Engineer: The target is a DUF3368 domain-containing protein from an unclassified member of the Acidobacteriota, and the binder is an 85-residue minibinder.

Target sequence: MSIVVSDTSPIRAFHFLRQISLLQRLFGAVIIPPAVANELIHPAHPFEPLDLSVIPFVEVRAPHDQQRVAHYANSLDIGEAEAITLAAELGALLLIDEIDGRAAAAAAGIPFVGVLGVLARAKREHLIDEVRPLIDRLRTELRFRIAEKLYKEFLEANGEKV

Starting binder sequence: DEEPPEELDDEDYDPEEVIYETAETIREYAKKKASKEDFEELKSKAQEYADQIIAAKKKGDKQTLRKLLKELKELILSYREKLEQ

Predicted starting complex, target first:
Amino acid sequence: MSIVVSDTSPIRAFHFLRQISLLQRLFGAVIIPPAVANELIHPAHPFEPLDLSVIPFVEVRAPHDQQRVAHYANSLDIGEAEAITLAAELGALLLIDEIDGRAAAAAAGIPFVGVLGVLARAKREHLIDEVRPLIDRLRTELRFRIAEKLYKEFLEANGEKV
Amino acid sequence: DEEPPEELDDEDYDPEEVIYETAETIREYAKKKASKEDFEELKSKAQEYADQIIAAKKKGDKQTLRKLLKELKELILSYREKLEQ
Repeated sequence: MSIVVSDTSPIRAFHFLRQISLLQRLFGAVIIPPAVANELIHPAHPFEPLDLSVIPFVEVRAPHDQQRVAHYANSLDIGEAEAITLAAELGALLLIDEIDGRAAAAAAGIPFVGVLGVLARAKREHLIDEVRPLIDRLRTELRFRIAEKLYKEFLEANGEKV
Repeated sequence: DEEPPEELDDEDYDPEEVIYETAETIREYAKKKASKEDFEELKSKAQEYADQIIAAKKKGDKQTLRKLLKELKELILSYREKLEQ
């Protein structure tokens, strides 16, 4: 079972979908750094605080390499900086959606997946029947920005009608 | 919000694919213990591109972002070719 570290956005997305248990079923445990935990507990408008006690499979763990955190924090928000550093330290898969954080993770050779990739894996492992209803709720209710071309390609790749 | 010109942009690149391939290539270099010089050079160049991509995205400079992603793709292909030698 591989170690998984998450940025804020994937946790928030699955909590919104009422599908946070998919993360536990797919990965067992998910580790978040303190900055990500703080963002979930004390979010900016319009997000609601997330009580971490209701998702005990999410564990808070600080990265050790604060110099590396500082390096990333020059250009990324602190949650991303800590998450990338922690994933590197643990040899973890990183859950992250934003292209700039992904670019930094890629340059460090850190494997990553976003919300769409998790949904695809969940369908592939038969934990959900369809990705479409979930991605549609993200697009319409959470204003999750997905380019129309990517949306169509994602549905087709998962064997679902556009 | 943005629609790229039909002739050039969405058909010619996939930013997530390029970023994913970068990560895979770096991990393959680390795993195979290929030339340490090539591995360090690849990481350094990838980091420089990552910094520039982040800056271009923060400015909303989509033309520069496309150019950087295309250049990164070419870099990664060249390093994958070296790895197969």

What does the site look like?

Analyst: It centres on the target's helix from Ile99 to Ala107 and the loop that follows, including Gly109, Pro111 and Phe112. His71, Ser75, Leu150 and Phe154 lie in other helices at the site. All the structures and outcomes we discuss are computed by a model, not measured.

Engineer: The first step changes the binder's Glu16 to Gln and Ala23 to Ile, both in helix 1. What do they touch beforehand?

Analyst: The starting design has no reliable placement on the target, so its contacts are unknown. With these changes it ranks lower. Removing a charge and adding hydrophobic bulk leaves the placement uncertain, and the starting design stays as the parent, the version each step builds on.

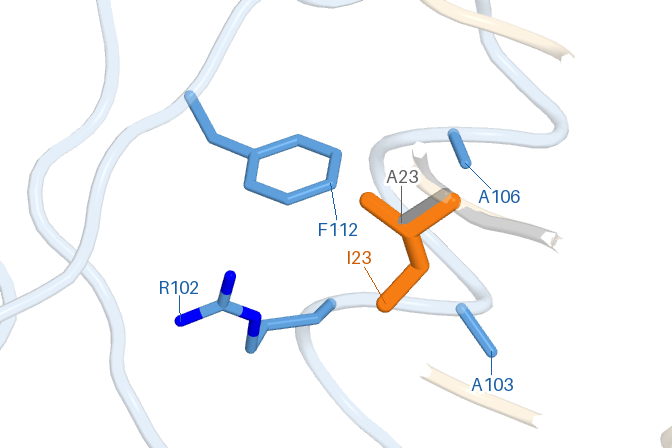
Binder Ala23 to Ile near target Arg102, Ala103, Ala106 and Phe112, with the old side chain gray, the new one orange and target residues blue. Here and below, any dashes link polar atoms that lie close in one sampled model; a bond that most other predictions lack is treated as absent in the text.

Engineer: What about Glu11 to Thr in the binder's opening loop, with Ala46 to Gln in helix 2?

Analyst: Neither old residue has a known partner. Predicted affinity falls, and the two polar replacements yield no trustworthy complex in which to find a cause.

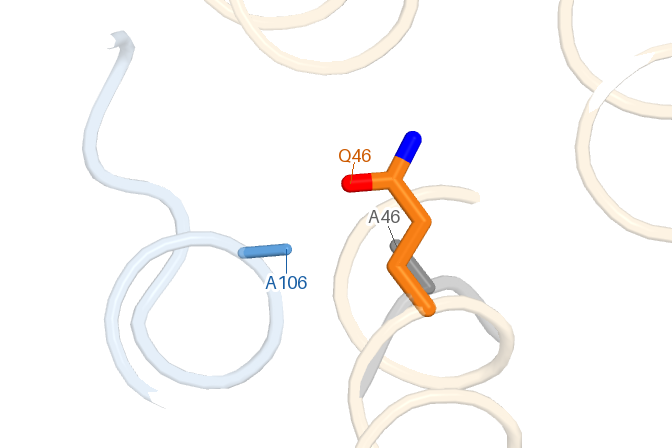
Binder Ala46 to Gln beside target Ala106.

Engineer: Suppose Asp1 to Asn, at the tip of that loop, comes with Ala23 to Leu.

Analyst: Again there are no established contacts to start from, and this is expected to be a weaker binder. Its position remains unresolved, and the lost charge can't be separated from the larger side chain.

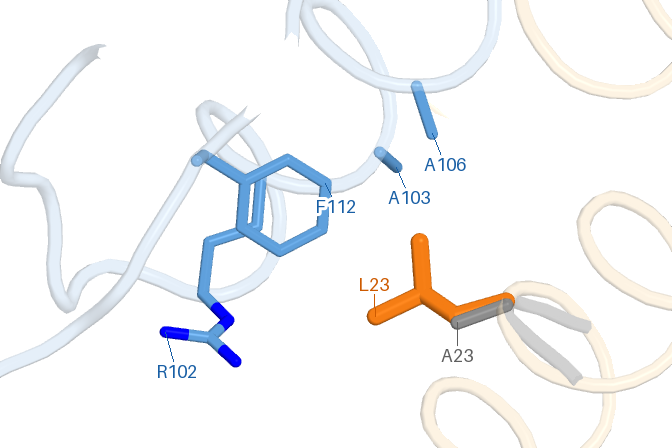
Binder Ala23 to Leu near target Arg102, Ala103, Ala106 and Phe112.

Engineer: And Ala23 to Val alone?

Analyst: It ranks lower. Valine is branched close to the backbone and suits helices less well than alanine, but with neither version reliably docked, I can't say whether that matters.

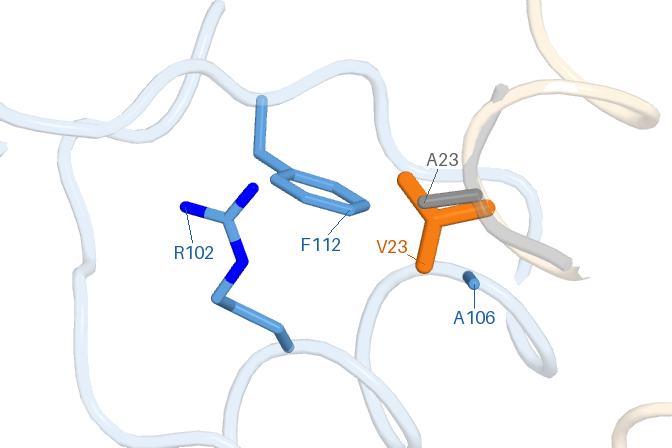
Binder Ala23 to Val near target Arg102, Ala106 and Phe112.

Engineer: How does Ala23 to Pro fare?

Analyst: Predicted affinity drops. Proline can't donate a backbone hydrogen bond and may disturb helix 1, though there is no dependable interface to inspect.

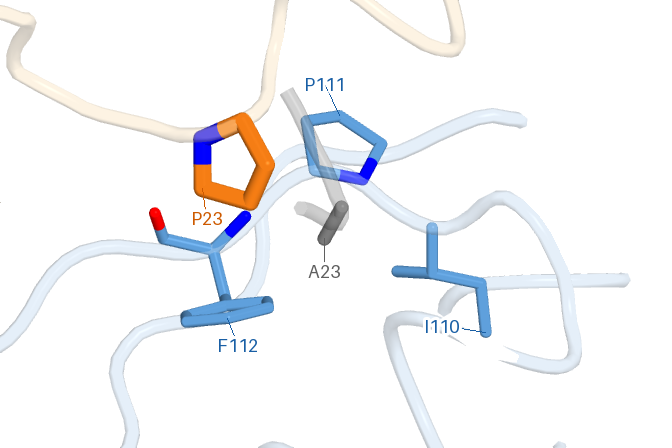
Binder Ala23 to Pro near target Ile110, Pro111 and Phe112.

Engineer: What happens with a charge there, Ala23 to Glu?

Analyst: We expect a weaker binder. The placement is still doubtful, so the loss can't be traced to any target residue.

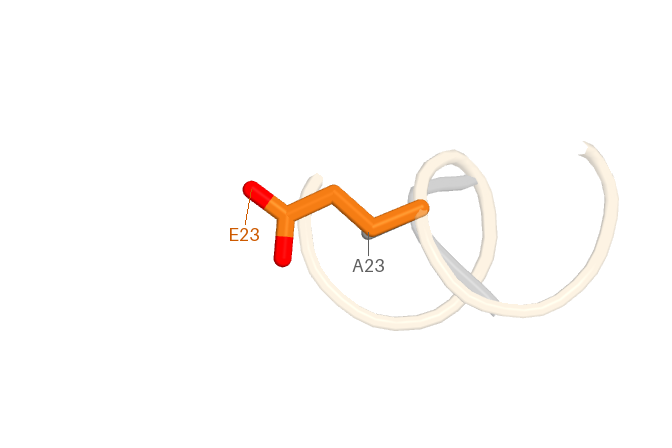
Binder Ala23 to Glu, with no target residue near enough to draw.

Engineer: Over in helix 2, what about Ala46 to Leu?

Analyst: That alanine's partners are unknown, and the change ranks lower. The extra hydrophobic surface brings no convincing docking arrangement, so contacts offer no explanation.

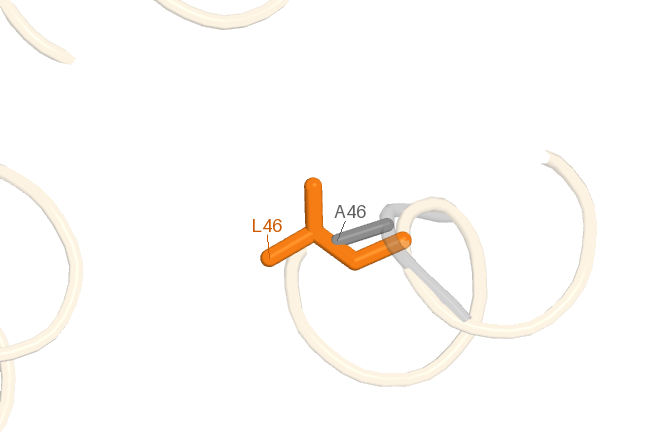
Binder Ala46 to Leu, with no target residue within drawing range.

Engineer: Now take Thr22 to Val together with Ala23 to Glu, neighbours in helix 1.

Analyst: Neither has defined contacts in the parent. Predicted affinity falls, and the complex stays uncertain. Swapping threonine's hydroxyl for a methyl doesn't rescue Glu23, and the parent is still the starting design.

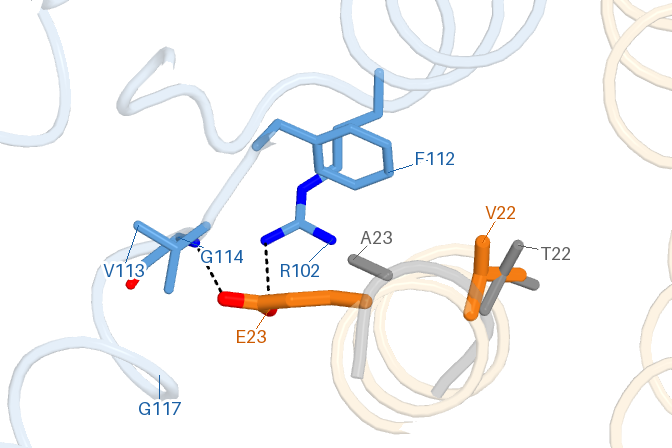
Binder Thr22 to Val and Ala23 to Glu, with target Arg102, Phe112, Val113, Gly114 and Gly117.

Engineer: What about Glu6 to Gly in the loop, with Glu16 to Leu in helix 1?

Analyst: Both glutamates start without known partners. This design ranks higher and becomes the parent. It has a credible placement, with Leu16 against the target's Ile99 and Gly6 making no lasting contact. Leucine plausibly suits that hydrophobic neighbour better than a charged side chain does. But Gly6 also removes a charge and loosens the loop, so neither change can take the credit alone.

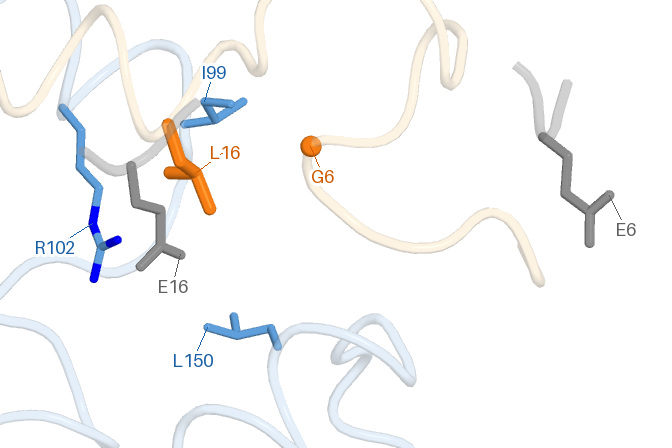
Binder Glu6 to Gly and Glu16 to Leu, with target Ile99, Arg102 and Leu150.

Engineer: In this parent, the binder's Ala23 rests against the target's Ala106. What does Ala23 to Gly do?

Analyst: Predicted affinity rises sharply, and the change is kept. Gly23 only grazes Ala106 and Gly109, but the binder repositions, and its Arg27 now lies against the target's Gly109. Losing the methyl may let helix 1 settle differently along the target's loop. Glycine's own slight contacts don't explain so large a gain.

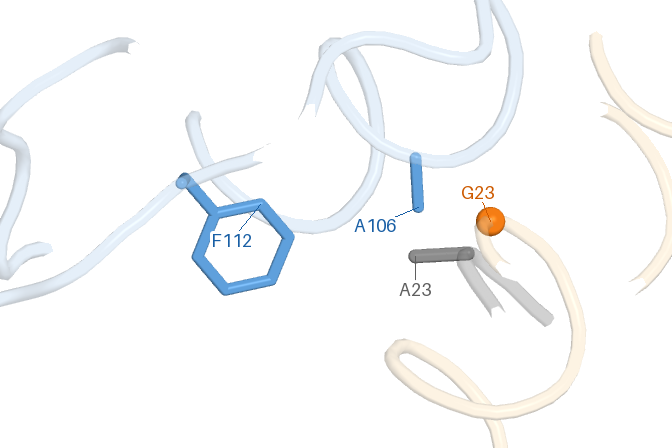
Binder Ala23 to Gly beside target Ala106 and Phe112.

Engineer: Lys57, in the binder's helix 2, leans on the target's Ile99. What about Lys57 to Arg?

Analyst: This is expected to be a stronger binder, and it becomes the parent. With some movement of the binder, Arg57 keeps the Ile99 contact and also meets the target's Asp100, forming a salt bridge. Both side chains are positive, so the likely advantage is arginine's reach and its broad guanidinium group, which pairs well with a carboxylate.

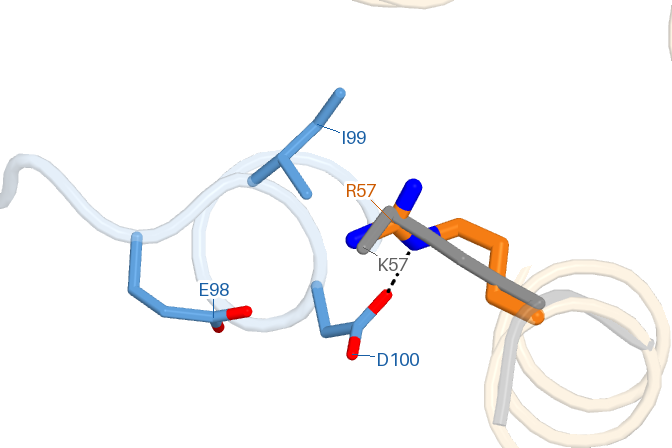
Binder Lys57 to Arg, with target Glu98, Ile99 and Asp100.

Engineer: Gly23 is in light contact with the target's Ala106 and Gly109. What if we take Gly23 to Val?

Analyst: The ranking is about level, so Gly23 stays. The binder adjusts its position, and Val23 nestles against the target's Ala106, Gly109 and Ile110. There is therefore room for more than glycine, although the fuller contact brings no clear gain. Valine ranked lower in the starting design, which suggests that this position's preferences depend on the rest of the binder.

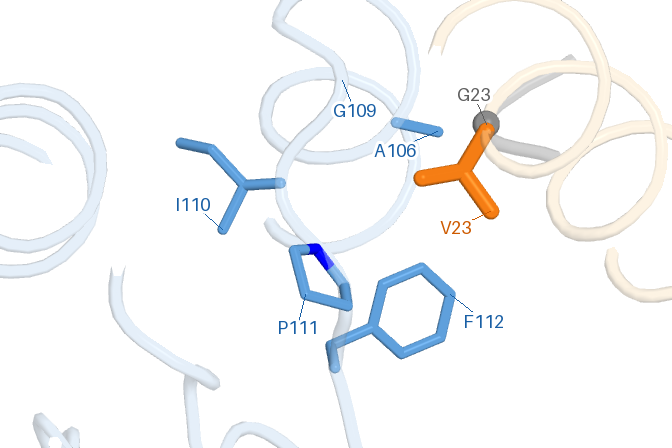
Binder Gly23 to Val, with target Ala106, Gly109, Ile110, Pro111 and Phe112.

Engineer: The binder's Glu7, in the loop, just brushes the target's Leu150. What does Glu7 to Tyr give?

Analyst: Predicted affinity hardly moves, and the parent stands. Tyr7 lies against the target's Lys149 instead. An aromatic ring can cover a lysine's hydrocarbon stem, but from a probably flexible loop that may be worth little.

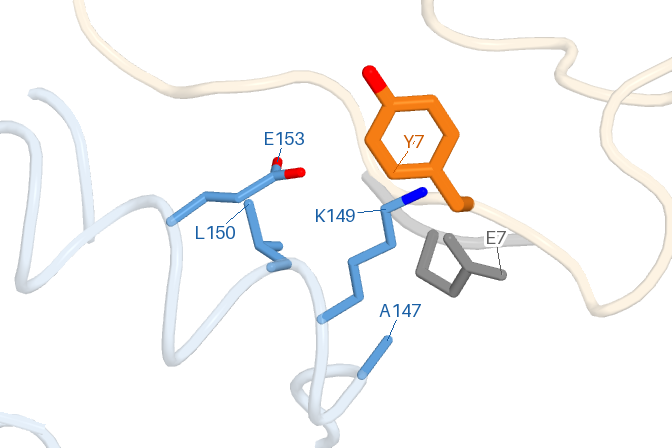
Binder Glu7 to Tyr, with target Ala147, Lys149, Leu150 and Glu153.

Engineer: Arg57 contacts the target's Ile99 and Asp100, with a salt bridge to the aspartate. How does Arg57 to Tyr compare?

Analyst: It ranks lower, so arginine stays. Tyr57 touches the same residues but can't form the salt bridge, and the binder moves. Its Leu16 leaves Ile99, and its Gln47 and Asp51 lose their hydrogen bonds to the target's His71. The binder's Ile54 gains contact with the target's Leu76, but its Asp14 comes near the target's like-charged Glu153. The bridge may help hold the wider interface in place.

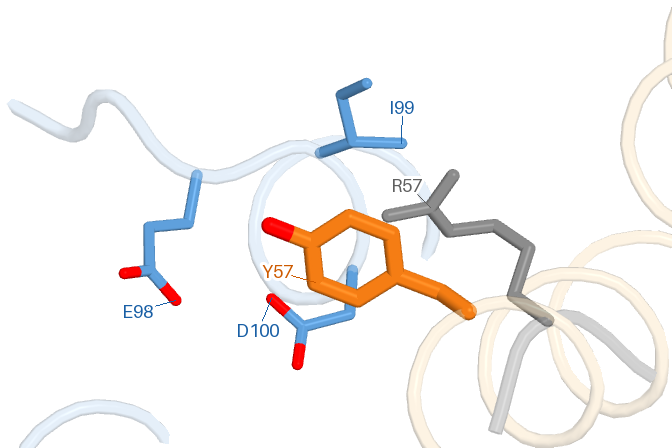
Binder Arg57 to Tyr, with target Glu98, Ile99 and Asp100.

Engineer: What about Glu7 to Tyr combined with Asp10 to Glu, both in the loop?

Analyst: In the parent, Glu7 skims the target's Leu150 and Asp10 has no consistent partner. The pair ranks about the same and isn't kept. The binder resettles, with Tyr7 lightly touching the target's Arg102, Leu116, Arg145 and Ile146, and Glu10 against Ala147. The binder's Tyr13 also meets the target's Lys149 and hydrogen bonds to Glu153. This part of the loop seems able to adopt different arrangements of similar value.

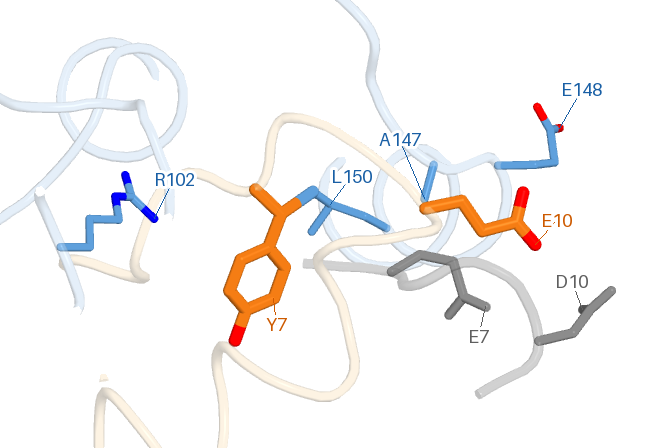
Binder Glu7 to Tyr and Asp10 to Glu, with target Arg102, Ala147, Glu148 and Leu150.

Engineer: Which design comes out best overall?

Analyst: The one carrying Glu6 to Gly, Glu16 to Leu, Ala23 to Gly and Lys57 to Arg. It ranks far higher than the start, and its interface is predicted with confidence.

Final binder sequence: DEEPPGELDDEDYDPLEVIYETGETIREYAKKKASKEDFEELKSKAQEYADQIIAARKKGDKQTLRKLLKELKELILSYREKLEQ

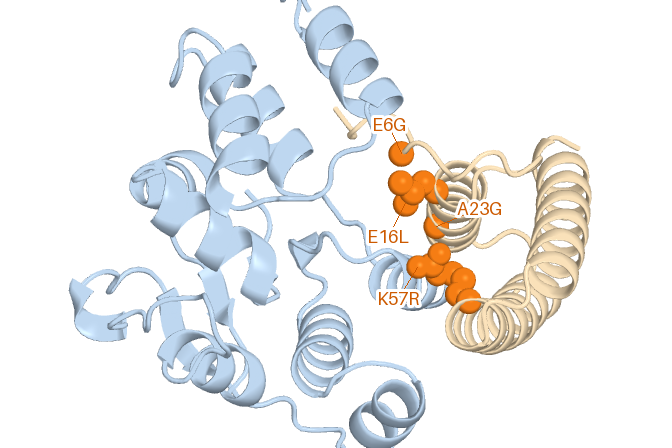
The whole final complex, with the target pale blue, the binder pale orange and side chains that differ from the start as orange spheres.

Engineer: So what does this target want from a binder?

Analyst: The predictions favor hydrophobic cover for the target's Ile99 and Phe112. In helix 1, the binder's Pro15, Leu16 and Ile19 surround Ile99, while Ile19 and Tyr20 reach Phe112 and Tyr20 hydrogen bonds to Arg102. Further along, the binder's Ile26 and Arg27 line the target's Ala107, Gly109 and Pro111.

In helix 2, they favor arginine at 57, paired with the target's Asp100. The binder's Ala46, Ala50 and Ile54 fit against the target's Ala107, Ala103 and Asp100 respectively. Its polar Gln47 and Asp51 hydrogen bond to His71, and its Lys58 to the backbone of Ser75.

At the binder's tip, acidic Asp1 and Glu3 pair with the target's Arg124 and Arg102, and Pro4 sits on Leu150 and Phe154. Glu3 also hydrogen bonds to the target's backbone at Gly114, Leu116 and Gly117, despite lying near the negative Asp97. Most of these binder residues are never varied, so their roles rest on the modelled structure alone.

At position 23, the predictions favor glycine over alanine, with valine doing about as well as glycine once Gly6, Leu16 and Arg57 are present. They argue against trading the Asp100 salt bridge for an aromatic contact, and against counting on extra contacts, at position 23 or around loop positions 7 and 10, to raise predicted affinity.